# Editing an antibody Fv against an HtaA domain

The target was an HtaA domain-containing protein from Micrococcaceae.

Target sequence: MTVYPLELEWGLKNSFIAYLEALPDGRIEEHNGATRRDDVFVLPGRQQAGDNSFAFTGTIHFYGHHGVLDVTLDKFSLEHFGNRAVVYAEVSGVRIPVAQLAEVEAGDRTVLHSESVTLTDDGAAVLGGVYPPGASLAPLTIRSTH

Starting Fv, numbered sequentially along each chain: VH: EVQLQESGAELMKPGASVKISCKATGYTLIDYLTEWIKQRPGHSLEWIGEISLLMNYAYYNEKVKGKVTFTADASSNTAYMQLSSLTSEDSAVYYCARADGGFDYWGQGTTLTVSS VL: DIELTQSPATLSVTPGDSVSLSCRASQSVGKYFHWYQQKSHESPRLLIKYATQSLSGIPSRFSGSGSGTDFTLSINSVETEDFGVYFCQQTYSGPFTFGGGTKLDIK

Predicted complex (target, then binder):
């Protein structure tokens, strides 16, 4: 069994990141293999059983407003069915759907890409309720690093 | 150009209330925290608290609990601070400021004098 | 509350001198630390944010250093327009706090 290394490239929501970075006590921290390149988070991962499921390592911690916003996203995963997908993350030990993808496509080194990424109901709560369910999110890419 | 314009000086009696305004121009108030700072003569700067329109959130220094209320009006791009039950200890210059990491733009200050 | 201790309280210098102003935090504040200048009858002005970051429009003679608990503002070749009071501030943890100030006076 040959498993090629993959990376999840996702900016989440640019306005949310910009807002946090402007807060006097605002913090965005990447841990456990997660990094940030340009305006996107980069998480290493692998395809799981079959060809429709992906798991990523890395942790992203958001903090601000004297702890009123204090969110850790861990254990990102993605499941896709046809041209649609759902992105999950673990928050406080609970796996939740964070975003839905439509018009999912693939390319040369792009295992999966979507420009149509929207916030789920559960994802809206994770981002502190600042954005409604269905809000547009940053494009998401899963790329082969081989 | 970013500017914060505060309301004018106030002369008040003990027990009264006052509302200080802070009008932002050159940026949209919803995009940044508005900070409030007190400076009494001969003293350092004292942080009062902050308001975020985006998060519908206000945070107050515990030392001013029950004394101060922050509000804001997005349509006029103006933040407000109300001080109640005024005493001579409230005599000071009050600043509003925009936060972008540090406090990068400040109002001109509002002098409040409380005398019997 | 995180206490910030500035030293010295007053620093008398001749224009052209280079000076350093100290601020010590009662606990680590990482990089969440800023410097302000306040001239007589004026609002404070942000000089340095996040301990070391220069801002547009601030003369290059101002620089910041340090992290954690010990911070320094340096002014190379003081000019007459630099006289006033300098405040440090932490924004690591609420309540945000300022130091007591260092007055920079002409000698």

All structures and binding effects described here were predicted by computation, not measured in a laboratory.

## Around target Y19

Design 1 combined heavy-chain L54Y with light-chain T91F/Y92D. L54 had rested against target Y19 and V130, T91 had hydrogen-bonded to the target P24 backbone, and Y92 had lain along target R27, bonding to it through its backbone. The design ranked far lower than the starting reference and yielded no reliable pose. Phenylalanine lacks threonine's hydroxyl, a possible cause, but no edit could be singled out.

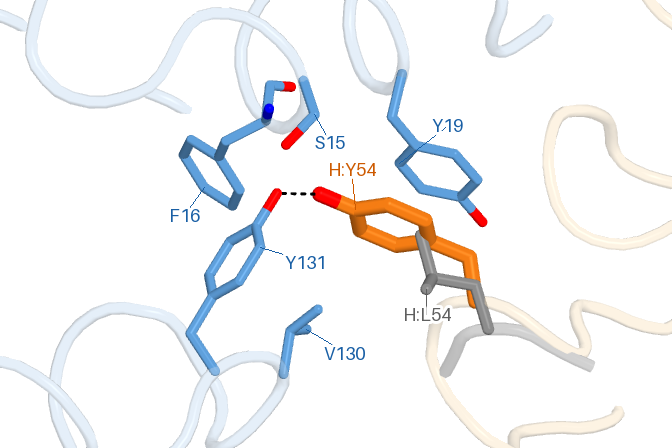
Heavy-chain L54Y near target F16, Y19, V130 and Y131, with the old side chain gray, the new one orange and target residues blue. Dashes in these pictures mark polar contacts in a single prediction; the text goes by what most predictions agree on, which may be fewer bonds.

Design 2 paired heavy-chain L54F, at the same Y19/V130 site, with light-chain Y50F, where tyrosine had grazed target E21 and L23. It outperformed the reference in silico and replaced it. F54 reached target F16 and Y131 as well as Y19 and V130, while F50 stayed peripheral. A larger nonpolar ring probably suited this aromatic patch, although neither edit was tested alone.

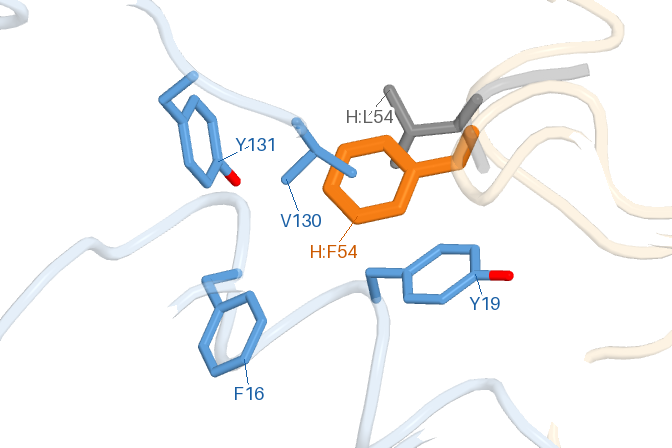
Heavy-chain L54F among target F16, Y19, V130 and Y131.

Design 3 introduced heavy-chain D31Y, where aspartate had only brushed target Y19. The ranking held about level, so the reference stayed. Tyrosine came no closer to a firm contact, suggesting that this position lay too far out to matter much.

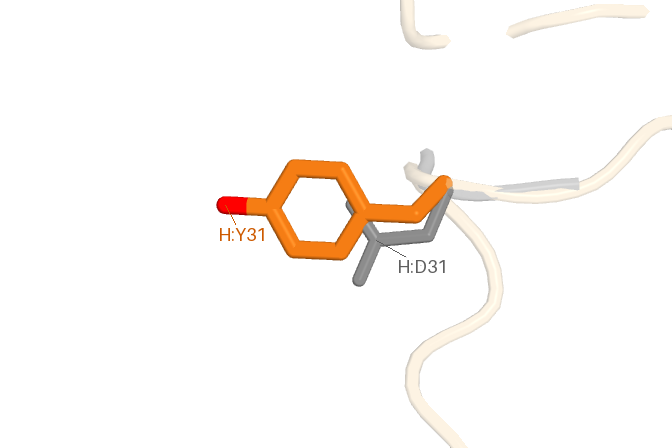
Heavy-chain D31Y, with no target residue near enough to be drawn.

## Along target A22 to R27

Design 4 joined heavy-chain A99V/D100R to light-chain F50R. A99 had sat against target P24, D100 had skimmed target A22, and F50 had skimmed target L23 and P24. It underperformed badly in silico. V99 still met P24 and R50 hydrogen-bonded to the L23 backbone, but heavy-chain Y32 lost target A22. Placing arginines beside these nonpolar residues may have cost more than the new bond returned.

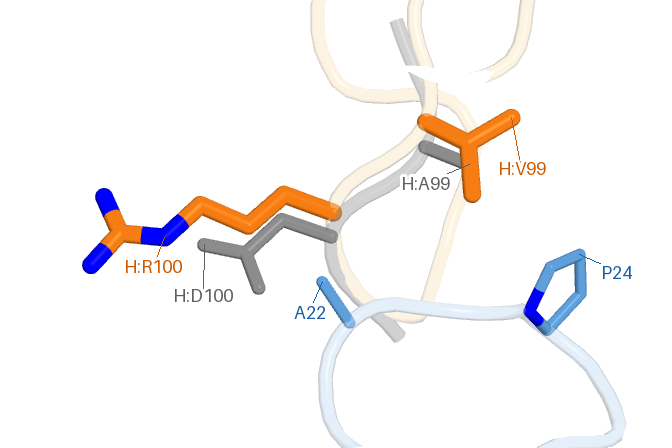
Heavy-chain A99V/D100R beside target A22 and P24.

In design 5, heavy-chain G101M replaced a glycine that had formed a backbone-to-backbone hydrogen bond with target A22. It ranked about the same and was not kept. Methionine preserved the bond, which needs no particular side chain, and added no contact.

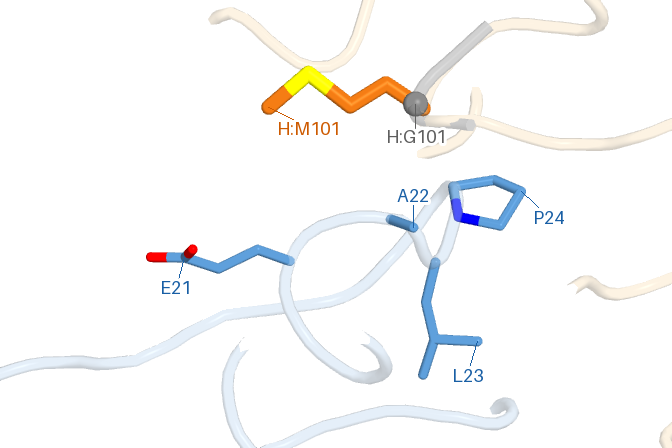
Heavy-chain G101M beside target E21, A22, L23 and P24.

Design 6 made light-chain Y92Q, removing the ring that had lain along target R27. Again the ranking hardly moved, and the reference stood. Glutamine kept the backbone bond and exchanged ring packing for another hydrogen bond to R27, apparently an even trade.

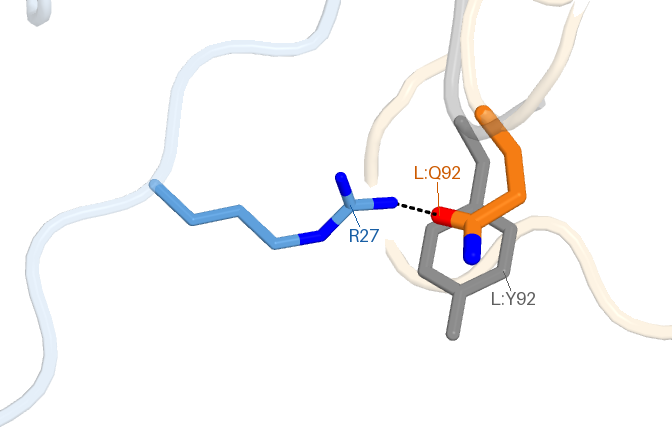
Light-chain Y92Q beside target R27.

## At target H65, H66 and V68

Design 7 carried heavy-chain Y57L, where tyrosine had leaned on target H65 and V68. It ranked higher and became the reference. Leucine kept both contacts, and heavy-chain E50 settled against target H66, although heavy-chain F54 lost target F16. As the only edit, Y57L earned the credit; a compact aliphatic group may have fitted this spot more easily than a ring.

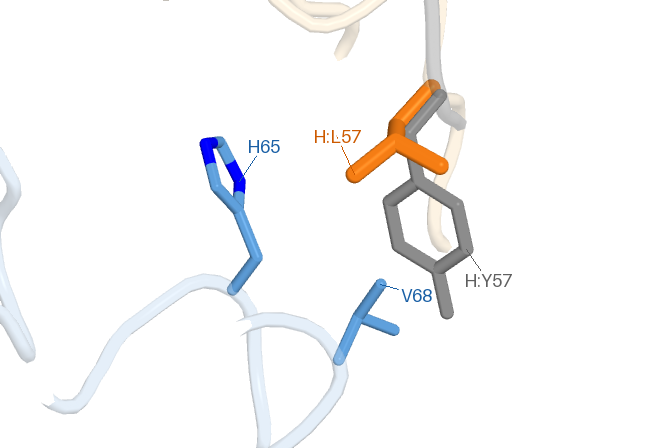
Heavy-chain Y57L against target H65 and V68.

Design 8 tried heavy-chain Y32H/L57Q/Y59D. Y32 had touched target A22, L57 target H65 and V68, and Y59 target H66. This combination underperformed the reference in silico. D59 still met H66, but H32 scarcely reached A22, Q57 lost H65, and heavy-chain E50 lost its packing on H66. The more polar replacements probably covered the surface less well.

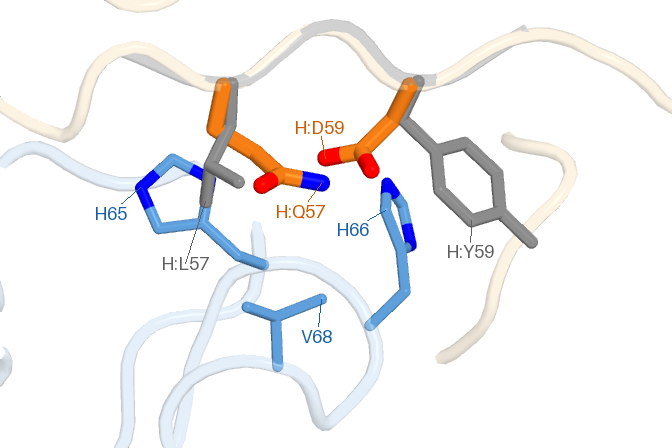
Heavy-chain L57Q/Y59D near target H65, H66 and V68.

Design 9 coupled heavy-chain Y59R with light-chain F96L. Both old rings had contacted target H66, and F96 had also met target P24 and D25. The design ranked much lower. Neither replacement made firm contact, and heavy-chain W47 and E50 stopped packing against H66. A new hydrogen bond from the light-chain G94 backbone apparently could not offset the loosening around that histidine.

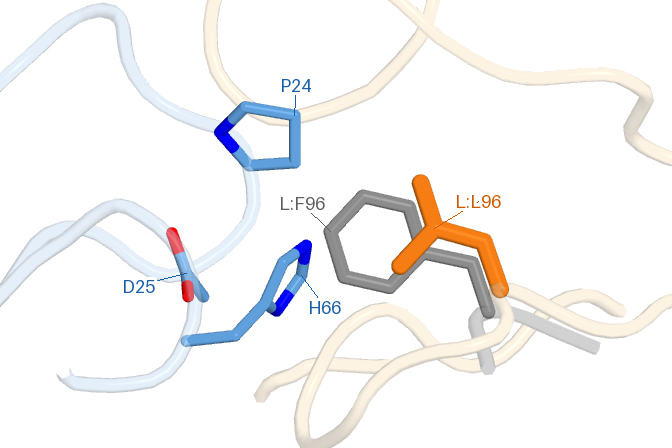
Light-chain F96L near target P24, D25 and H66.

## The heavy-chain loops at target Y19 and A22

Design 10 made heavy-chain S52T/G101E, at positions that had hydrogen-bonded to target Y19 and the target A22 backbone, respectively. It ranked below the reference. Both bonds survived and T52 added contact with target H65, while heavy-chain F54 lost target Y131. Crowding at position 52 or a negative charge near target E21 might have been responsible, but the contacts gave no clear answer.

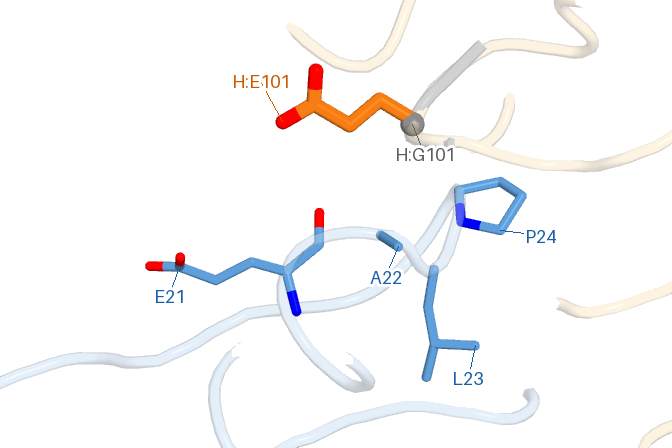
Heavy-chain G101E beside target E21, A22, L23 and P24.

Design 11 combined heavy-chain G101L/F103D with light-chain Y92Q. G101 had bonded to the target A22 backbone, F103 had grazed target P24, and Y92 had engaged target R27. In silico, it underperformed by a wide margin. L101 met P24 but lost the A22 bond, and D103 had no stable target contact. Since Y92Q alone had been neutral, the heavy-chain edits were likelier causes, perhaps by distorting CDR-H3.

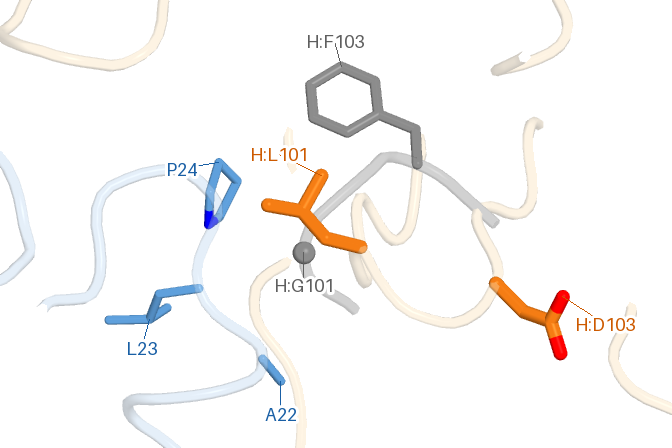
Heavy-chain G101L/F103D near target A22, L23 and P24.

Design 12 brought heavy-chain L33V/M55F/Y59Q. L33 had contacted target L23, P24 and H65; M55 had rested on target Y19 and H65; Y59 had met target H66. It outperformed the reference in silico and took its place. V33 now touched Y19, while F55 spanned target Y19, H65, L69 and V130. Q59 kept H66 and hydrogen-bonded to both the backbone and side chain of H65, to which heavy-chain E50 also gained a bond. Broader nonpolar packing and polar partners for the histidine plausibly both helped, though their shares could not be separated.

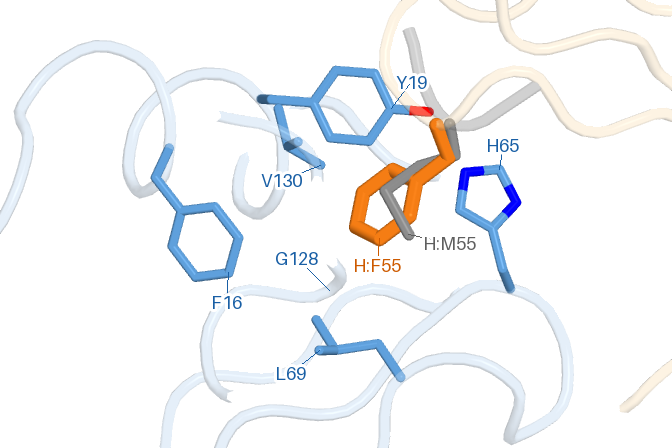
Heavy-chain M55F amid target F16, Y19, H65, L69 and V130.

Design 13 tested heavy-chain S52Y/Q59G/A99M. S52 had bonded to target Y19, Q59 to target H65, and A99 had sat against target P24. It ranked far lower, and the Fv docked differently, with Y52 against target F56 and T57. Enlarging small interface residues while deleting the glutamine side chain probably made the original pose untenable.

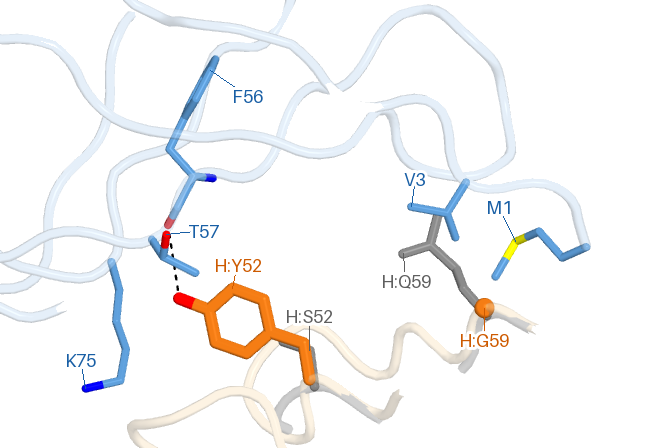
Heavy-chain S52Y/Q59G in superimposed models, with target V3, F56 and T57.

Design 14 used heavy-chain S52I/F54I/F103M. Besides the S52 bond to target Y19, this put in play the F54 contacts with target F16, Y19 and V130, and the marginal F103 contact with target P24. It underperformed heavily in silico. I52 met target H65 but had no hydroxyl for Y19, I54 retained only V130, and M103 made no lasting contact. Losing hold of Y19 was the likeliest explanation.

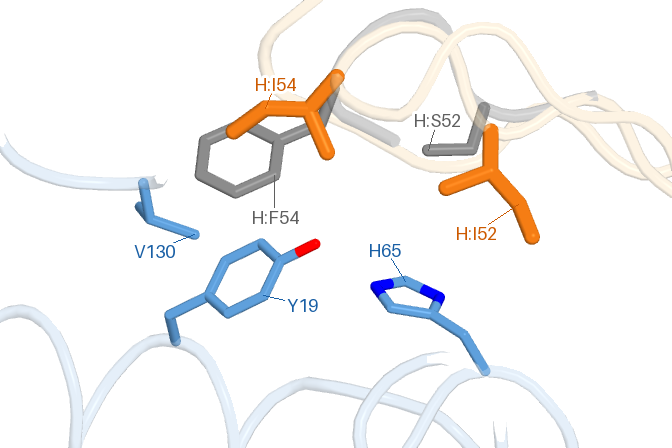
Heavy-chain S52I/F54I in superimposed models, with target Y19, H65 and V130.

## The light-chain side

Design 15 made light-chain F50L/Y92F/F96M. F50 had brushed target E21 and P24, Y92 had engaged target R27, and F96 had met target P24, D25 and H66. It ranked roughly level with the reference and was not adopted. L50 lay clear of the target, F92 preserved the R27 interactions, and M96 kept only P24, suggesting some tolerance on this side.

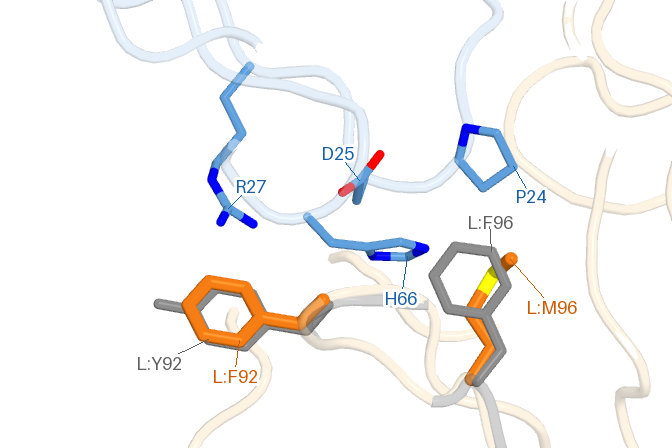
Light-chain Y92F/F96M near target P24, D25, R27 and H66.

## The whole interface

The best overall was design 12, which ranked far higher than the start and had a confidently predicted interface. It carried heavy-chain L33V/L54F/M55F/Y57L/Y59Q and light-chain Y50F.

Its sequence: VH: EVQLQESGAELMKPGASVKISCKATGYTLIDYVTEWIKQRPGHSLEWIGEISLFFNLAQYNEKVKGKVTFTADASSNTAYMQLSSLTSEDSAVYYCARADGGFDYWGQGTTLTVSS VL: DIELTQSPATLSVTPGDSVSLSCRASQSVGKYFHWYQQKSHESPRLLIKFATQSLSGIPSRFSGSGSGTDFTLSINSVETEDFGVYFCQQTYSGPFTFGGGTKLDIK

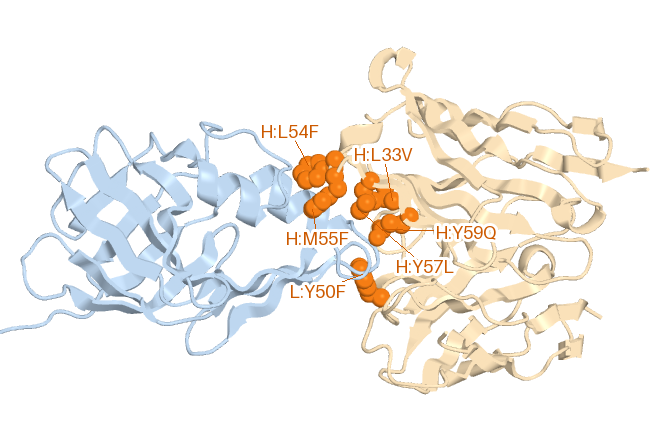
The final complex, with the target pale blue, the binder pale orange and side chains that differ from the start as orange spheres.

The predictions favored a binder built around CDR-H2: phenylalanines at heavy-chain 54 and 55 over target F16, Y19, L69 and V130, and leucine at 57 against target H65 and V68. They favored polar partners alongside, with heavy-chain S52 bonding to target Y19, and E50 and Q59 engaging target H65 and H66. Only the leucine's benefit was shown in isolation.

Along target A22 to R27, the best design kept a small heavy-chain A99, the heavy-chain G101 backbone bond and the light-chain T91 hydrogen bond. Light-chain 92 accepted tyrosine, phenylalanine or glutamine, and enlarging heavy-chain 31 gained nothing. The predictions disfavored combinations that enlarged heavy-chain 52 or 99, introduced charges in CDR-H3 or at heavy-chain 59, or stripped contacts from target Y19.